Designing a minibinder for a Bacillaceae competence protein

The target is a competence protein from Bacillaceae, possibly a single domain of it: MGVVVNSPIYVITPQTKAILQKNSAYYRSRVLEIGRERSSIYRPEHILNHNCTINGATLSGRRAAVKHILKACSKLPIPVIPCKDVYMLPTASIKSRDCVWLSYYHVHYYEQRDNKTYVAFRDGSGLYVNASENAVDMQFKKASQVIAQMKRPTFQNVIG

The starting minibinder is: MSERERFQEDASQIADAVNDALLAAGFTNLDLTLPFPPDAVIAEIRAEKDGITYLITLRINRQ

Structure prediction before any mutation:
Amino acid sequence: MGVVVNSPIYVITPQTKAILQKNSAYYRSRVLEIGRERSSIYRPEHILNHNCTINGATLSGRRAAVKHILKACSKLPIPVIPCKDVYMLPTASIKSRDCVWLSYYHVHYYEQRDNKTYVAFRDGSGLYVNASENAVDMQFKKASQVIAQMKRPTFQNVIG
Amino acid sequence: MSERERFQEDASQIADAVNDALLAAGFTNLDLTLPFPPDAVIAEIRAEKDGITYLITLRINRQ
């Protein structure tokens, strides 16, 4: 009981590159940041929901907004801290052990390597995801669409 | 997987093993962080026992 009561939930920042599941007896998530890795006792979905909530809406609420934008039902990108350009996108079903949450603006490129996709981050690091390049590319296209829609304020109507 | 990425993965497993041993010895674990300096992996484990907080640092080098 002890540590769990006093362990804060990971706070996603603009330095967060990715969140992965971890198969430790104690930790449930690996979090990649620029220059370091952290472990969390909380599952990735819990981390996402906490971070969505402290930034103004639950994960569920953000999914609903994204569904409205995309007309898609699954594997939805999540605007976690849109005012700081933090958008997280899943590489697979969120129930899959292989799902990796990628921070959109940290990714430099991705390309097929054998039966997996290498995702290169802008800081020179990278990781392999168990998904095809086409599947990863679709997730990036979804995220780009969400970002584009959210950055199109009707500022003539707001300013005027 | 690159040699560097494999090394970092193995270092994470080592840190997890140390964390499990600390739990078995009655420590409570608050945080595990793995900084990646150029030539090493450093695992930092914050752990508590009987109201005292310890910062345990492992430097893991490839020979």

All structures and binding outcomes here are computer predictions, not measurements.

1. What does L32N do in the binder's first strand? Prediction: binding is weaker than for the starting design, which remains the current lead. Binder L32 rests against target Y27 and S39 and pairs its backbone with S39. With asparagine the binder cannot be placed reliably, perhaps because a polar amide substitutes poorly for leucine's nonpolar fit.

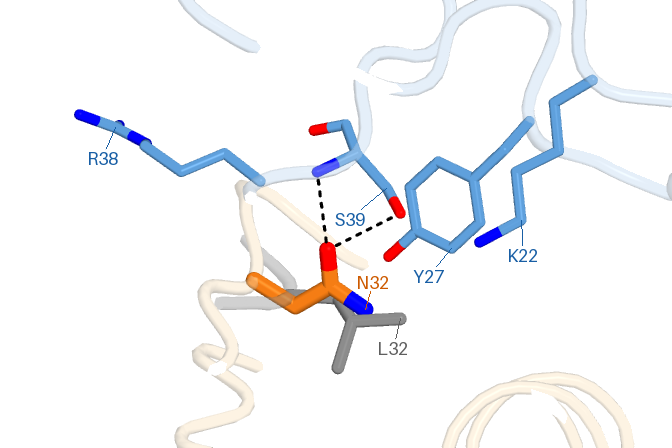
L32N, with the old side chain in gray, the new one in orange and target K22, Y27, R38 and S39 in blue. Only one of the repeated predictions is pictured each time, with dashes for its possible hydrogen bonds; a bond that most other predictions lack is treated as absent in the text.

2. How does L23E+N29S, in the binder's helix and the following loop, fare? Prediction: a large loss of binding. Both original residues lie against target Y26, and binder N29 also hydrogen-bonds to target Y26 and Y27. The variant has no dependable bound arrangement. Disturbed tyrosine contacts may be responsible, but neither mutation can be singled out.

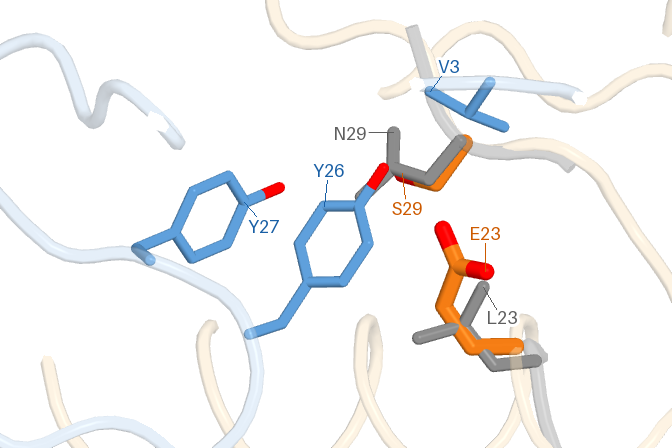
L23E+N29S laid onto the earlier design's pose, with target V3, Y26 and Y27.

3. What follows from A24K in the binder's helix? Prediction: the modelled interaction gets stronger, and this becomes the current lead. Neither alanine nor lysine keeps contact with the target. Elsewhere, binder E5 gains a hydrogen bond to target Y118 and binder T33 settles against target R38, so the benefit appears indirect.

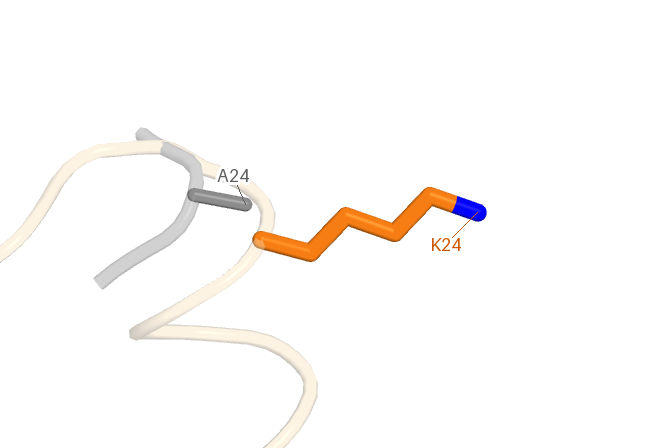
A24K, with no target residue near enough to draw.

4. How does L32I in the first strand compare? Prediction: binding is far weaker. In the current lead, leucine meets target Y27 and S39 through both packing and backbone hydrogen bonds; isoleucine leaves the binder's placement uncertain. It is similarly nonpolar but branches nearer the backbone, which suggests that this site is sensitive to shape.

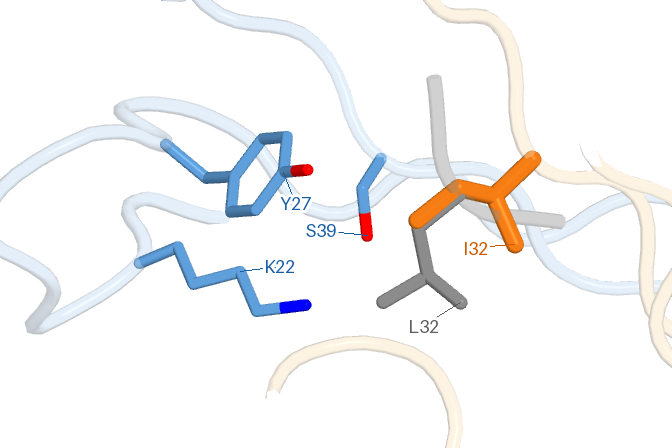
L32I beside target K22, Y27 and S39.

5. What happens with N29D in the loop after the helix? Prediction: it impairs binding. In the current lead, N29 sits against target V5. Aspartate only grazes target V5, N6, S7 and Y26, and binder E5 loses its hydrogen bond to target Y118. A negative charge may be poorly suited to this uncharged patch.

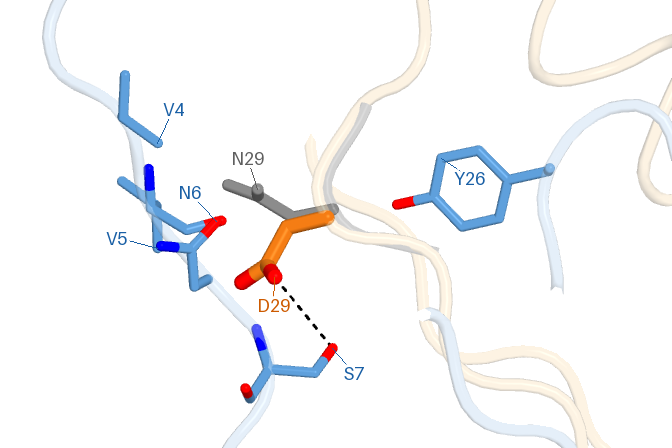
N29D with target V4, V5, N6, S7 and Y26.

6. What is the effect of Q8R+P35N, in the helix and first strand? Prediction: a large gain in binding, and both mutations join A24K in the current lead. Binder position 8 makes no lasting target contact before or after. Binder P35 only brushes target G35 and R36, whereas N35 rests against R36; binder T33 loses its contacts with target R38. Replacing proline may relax the strand, though the credit cannot be assigned to either mutation.

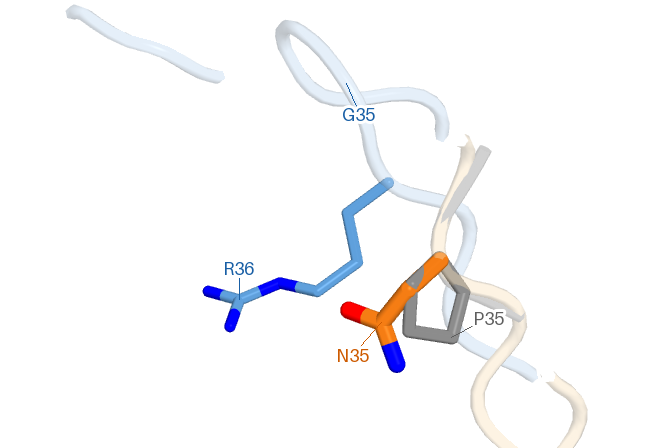
P35N beside target G35 and R36.

7. How does the binder respond to L30F+F36W, in the loops flanking its first strand? Prediction: the modelled interaction gets much weaker. Binder F30 keeps leucine's packing and backbone hydrogen bond with target Y26. Binder W36 retains the contacts with target G35 and R36 but loses E37. The larger rings may fit poorly, although their separate effects are unknown.

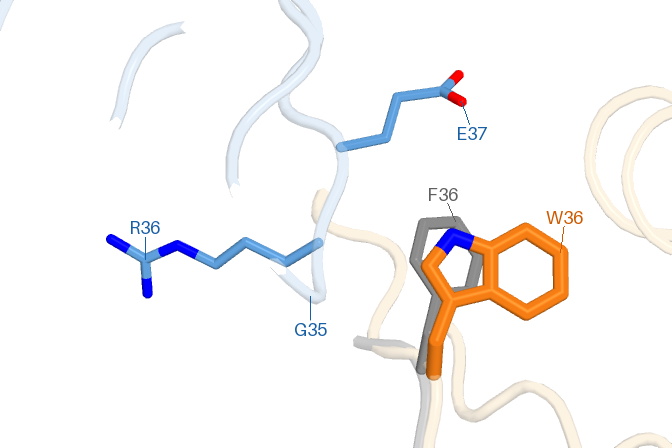
F36W with target G35, R36 and E37.

8. What does L34Y do in the first strand? Prediction: it greatly impairs binding. Like leucine, tyrosine lies against target E37 and pairs with its backbone, but binder F36 loses its packing against target G35. The bulkier side chain may unsettle the end of the strand, though the contacts change little for so large a loss.

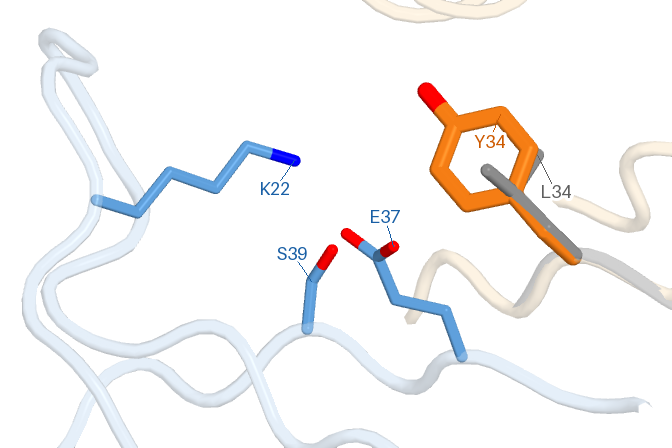
L34Y near target K22, E37 and S39.

9. Where does L32E+E48D, in the first and second strands, leave the design? Prediction: far behind the current lead. Binder E32 keeps leucine's packing and adds a salt bridge to target K22 and a hydrogen bond to target S39, but loses the backbone bond to target Y27. Binder D48 gives up a faint contact with target V4, while binder L34 and F36 lose packing against target E37 and G35, respectively. The new polar contacts apparently cannot offset a loosened strand.

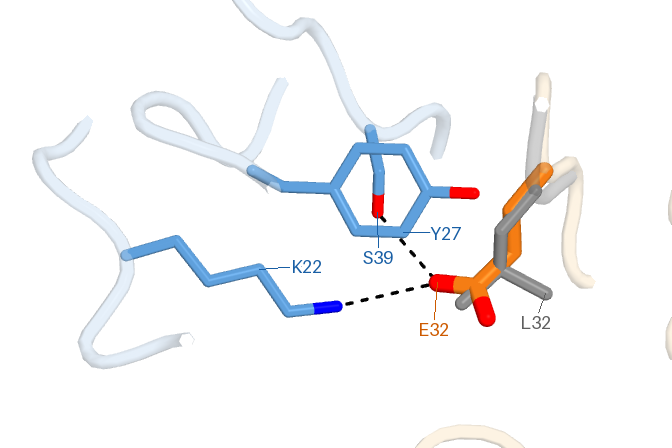
L32E with target K22, Y27 and S39.

10. What comes of L23W+N29M, in the helix and following loop? Prediction: binding is about the same, and the pair is not kept. The binder shifts: its position 23 adds target A25 to its Y26 contact, and M29 lies against target Y26 and Y27, giving up asparagine's hydrogen bonds and V4 contact. Binder N19 and D20 gain contacts with target Y26, while binder L30 loses its own and L32 loses its backbone bond to target Y27. These changes seem to cancel.

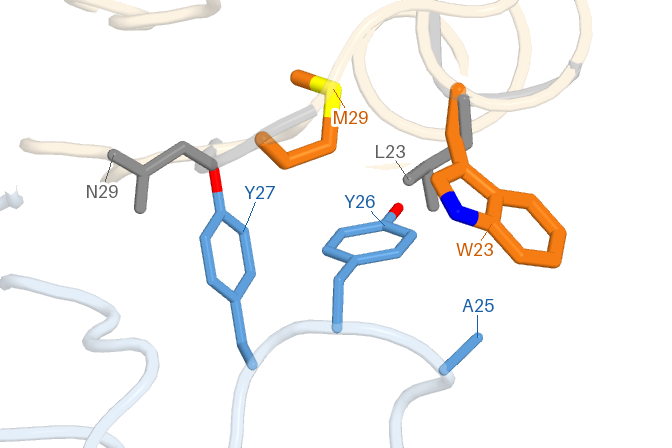
L23W+N29M, with the old binder laid onto the new pose, beside target A25, Y26 and Y27.

11. How does Q13K in the helix fare? Prediction: binding is essentially unchanged, so the current lead stays. Neither residue engages the target steadily, which may explain why the added charge matters little. Binder L32 loses its packing against target S39 at no evident cost.

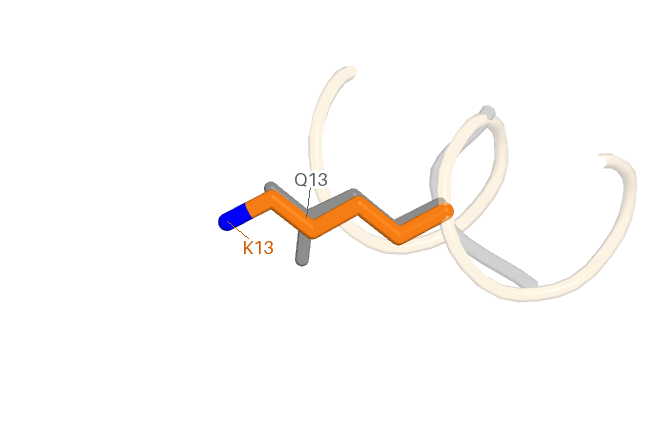
Q13K, with no target residue close enough to show.

12. What is the effect of N19L in the helix? Prediction: binding is much weaker. Binder N19 both touches target Y27 and hydrogen-bonds to it. Leucine preserves the packing, but its side chain cannot form that bond, a likely contributor to the loss.

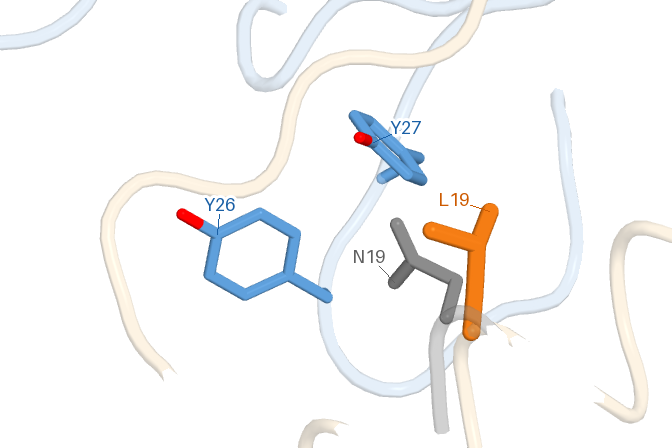
N19L beside target Y26 and Y27.

13. What happens with E9V+N19L, both in the helix? Prediction: the design comes out far behind. In the current lead, binder E9 only skims target R30, while N19 bonds to target Y27. The variant cannot be positioned with confidence. N19L alone already causes a large predicted loss, so the part played by E9V is unclear.

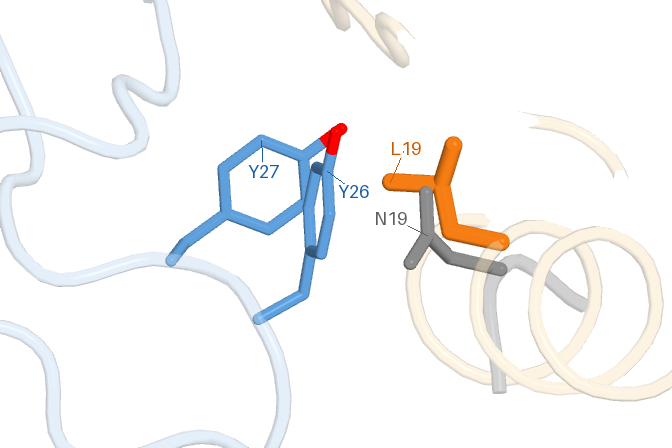
N19L from the paired mutations, with target Y26 and Y27.

14. How does L58I in the third strand compare? Prediction: binding holds about level, and the mutation is not adopted. Neither side chain has a persistent target contact, and binder L32 loses its packing against target S39. Unlike at binder position 32, this swap is tolerated, plausibly because it lies outside the interface.

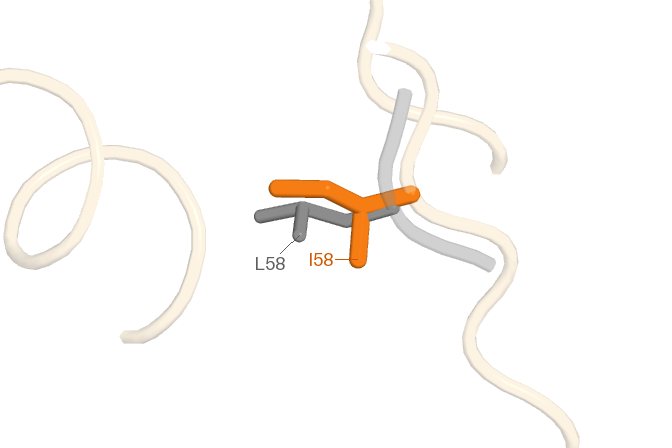
L58I, with no target residue within drawing range.

15. What follows from D50N in a later binder loop? Prediction: no appreciable change in binding, and the current lead stands. Neither residue stays in contact with the target, so the charge here seems unimportant to the interface.

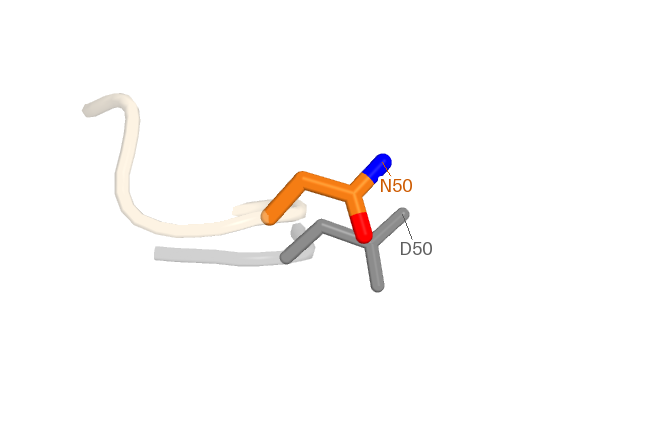
D50N, with no target residue near enough to appear.

16. What comes of N29D+L34G, in the loop after the helix and the first strand? Prediction: a large loss of binding. Binder D29 keeps the backbone bond to target Y26 and rests against V5, but loses asparagine's V4 contact and hydrogen bond to the V5 backbone. Binder G34 still pairs with the backbone of target E37 but has no side chain to pack there. Both mutations may contribute.

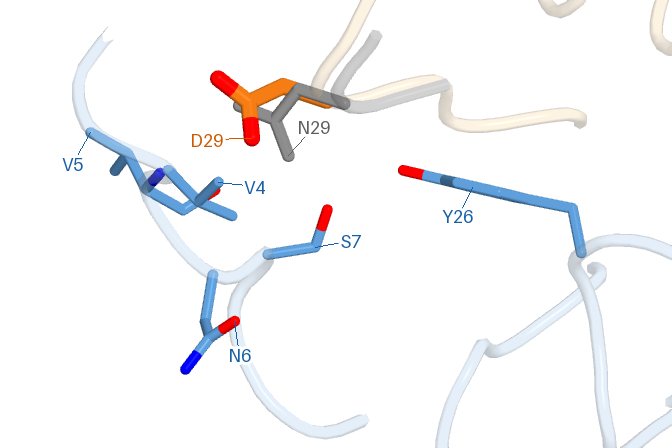
N29D near target V4, V5, N6, S7 and Y26.

17. What does N19T do in the helix? Prediction: the modelled interaction gets far weaker. Like asparagine, threonine touches and hydrogen-bonds to target Y27. Binder L32, however, loses its backbone bond to that tyrosine, while binder T33 gains a hydrogen bond to target R38. Taken with N19L, this suggests that the geometry of the bond matters as well as its presence.

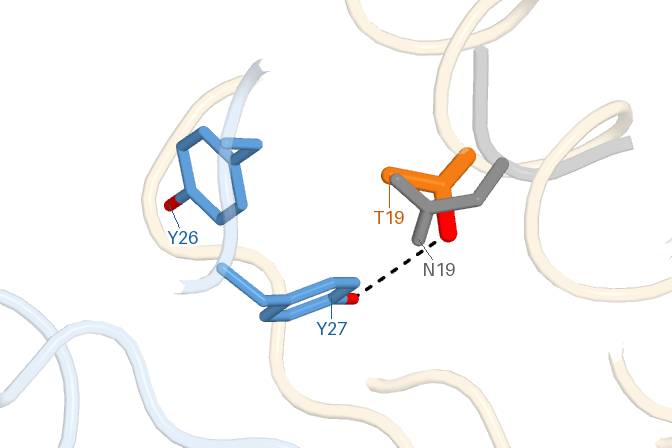
N19T beside target Y26 and Y27.

The best design overall carries Q8R+A24K+P35N, with a confidently modelled interface and much stronger predicted binding than the start: MSERERFREDASQIADAVNDALLKAGFTNLDLTLNFPPDAVIAEIRAEKDGITYLITLRINRQ

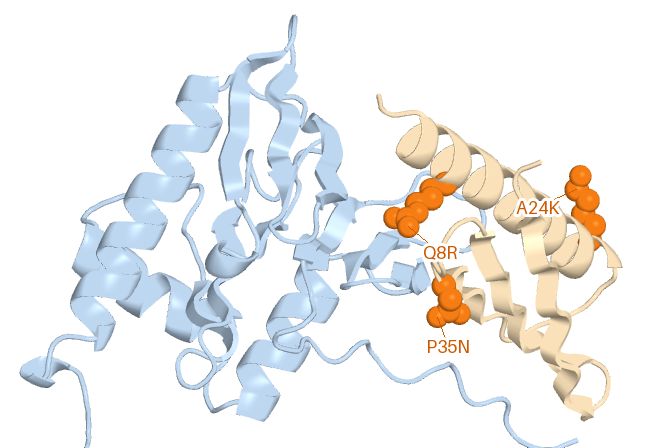
The whole final complex, with the target in pale blue, the binder in pale orange and side chains that differ from the start as orange spheres.

The predictions favor a binder whose L32, L34 and F36 pair their backbones with target S39, E37 and G35. Leucine is preferred at binder positions 32 and 34, and asparagine at 19, against target Y27. Binder L23 and L30 supply nonpolar contact with target Y26, and a neutral residue seems to suit position 29. Binder E5 and D16 add polar links to target Y118 and K22, though neither is tested. The predictions also favor keeping A24K and, as a pair, Q8R+P35N.

They disfavor polar or beta-branched replacements at binder position 32, tyrosine at 34, aspartate at 29, and leucine or threonine at 19. Glycine at 34, glutamate at 23 and larger rings at 30 and 36 also look unfavorable, but are tested only in combination.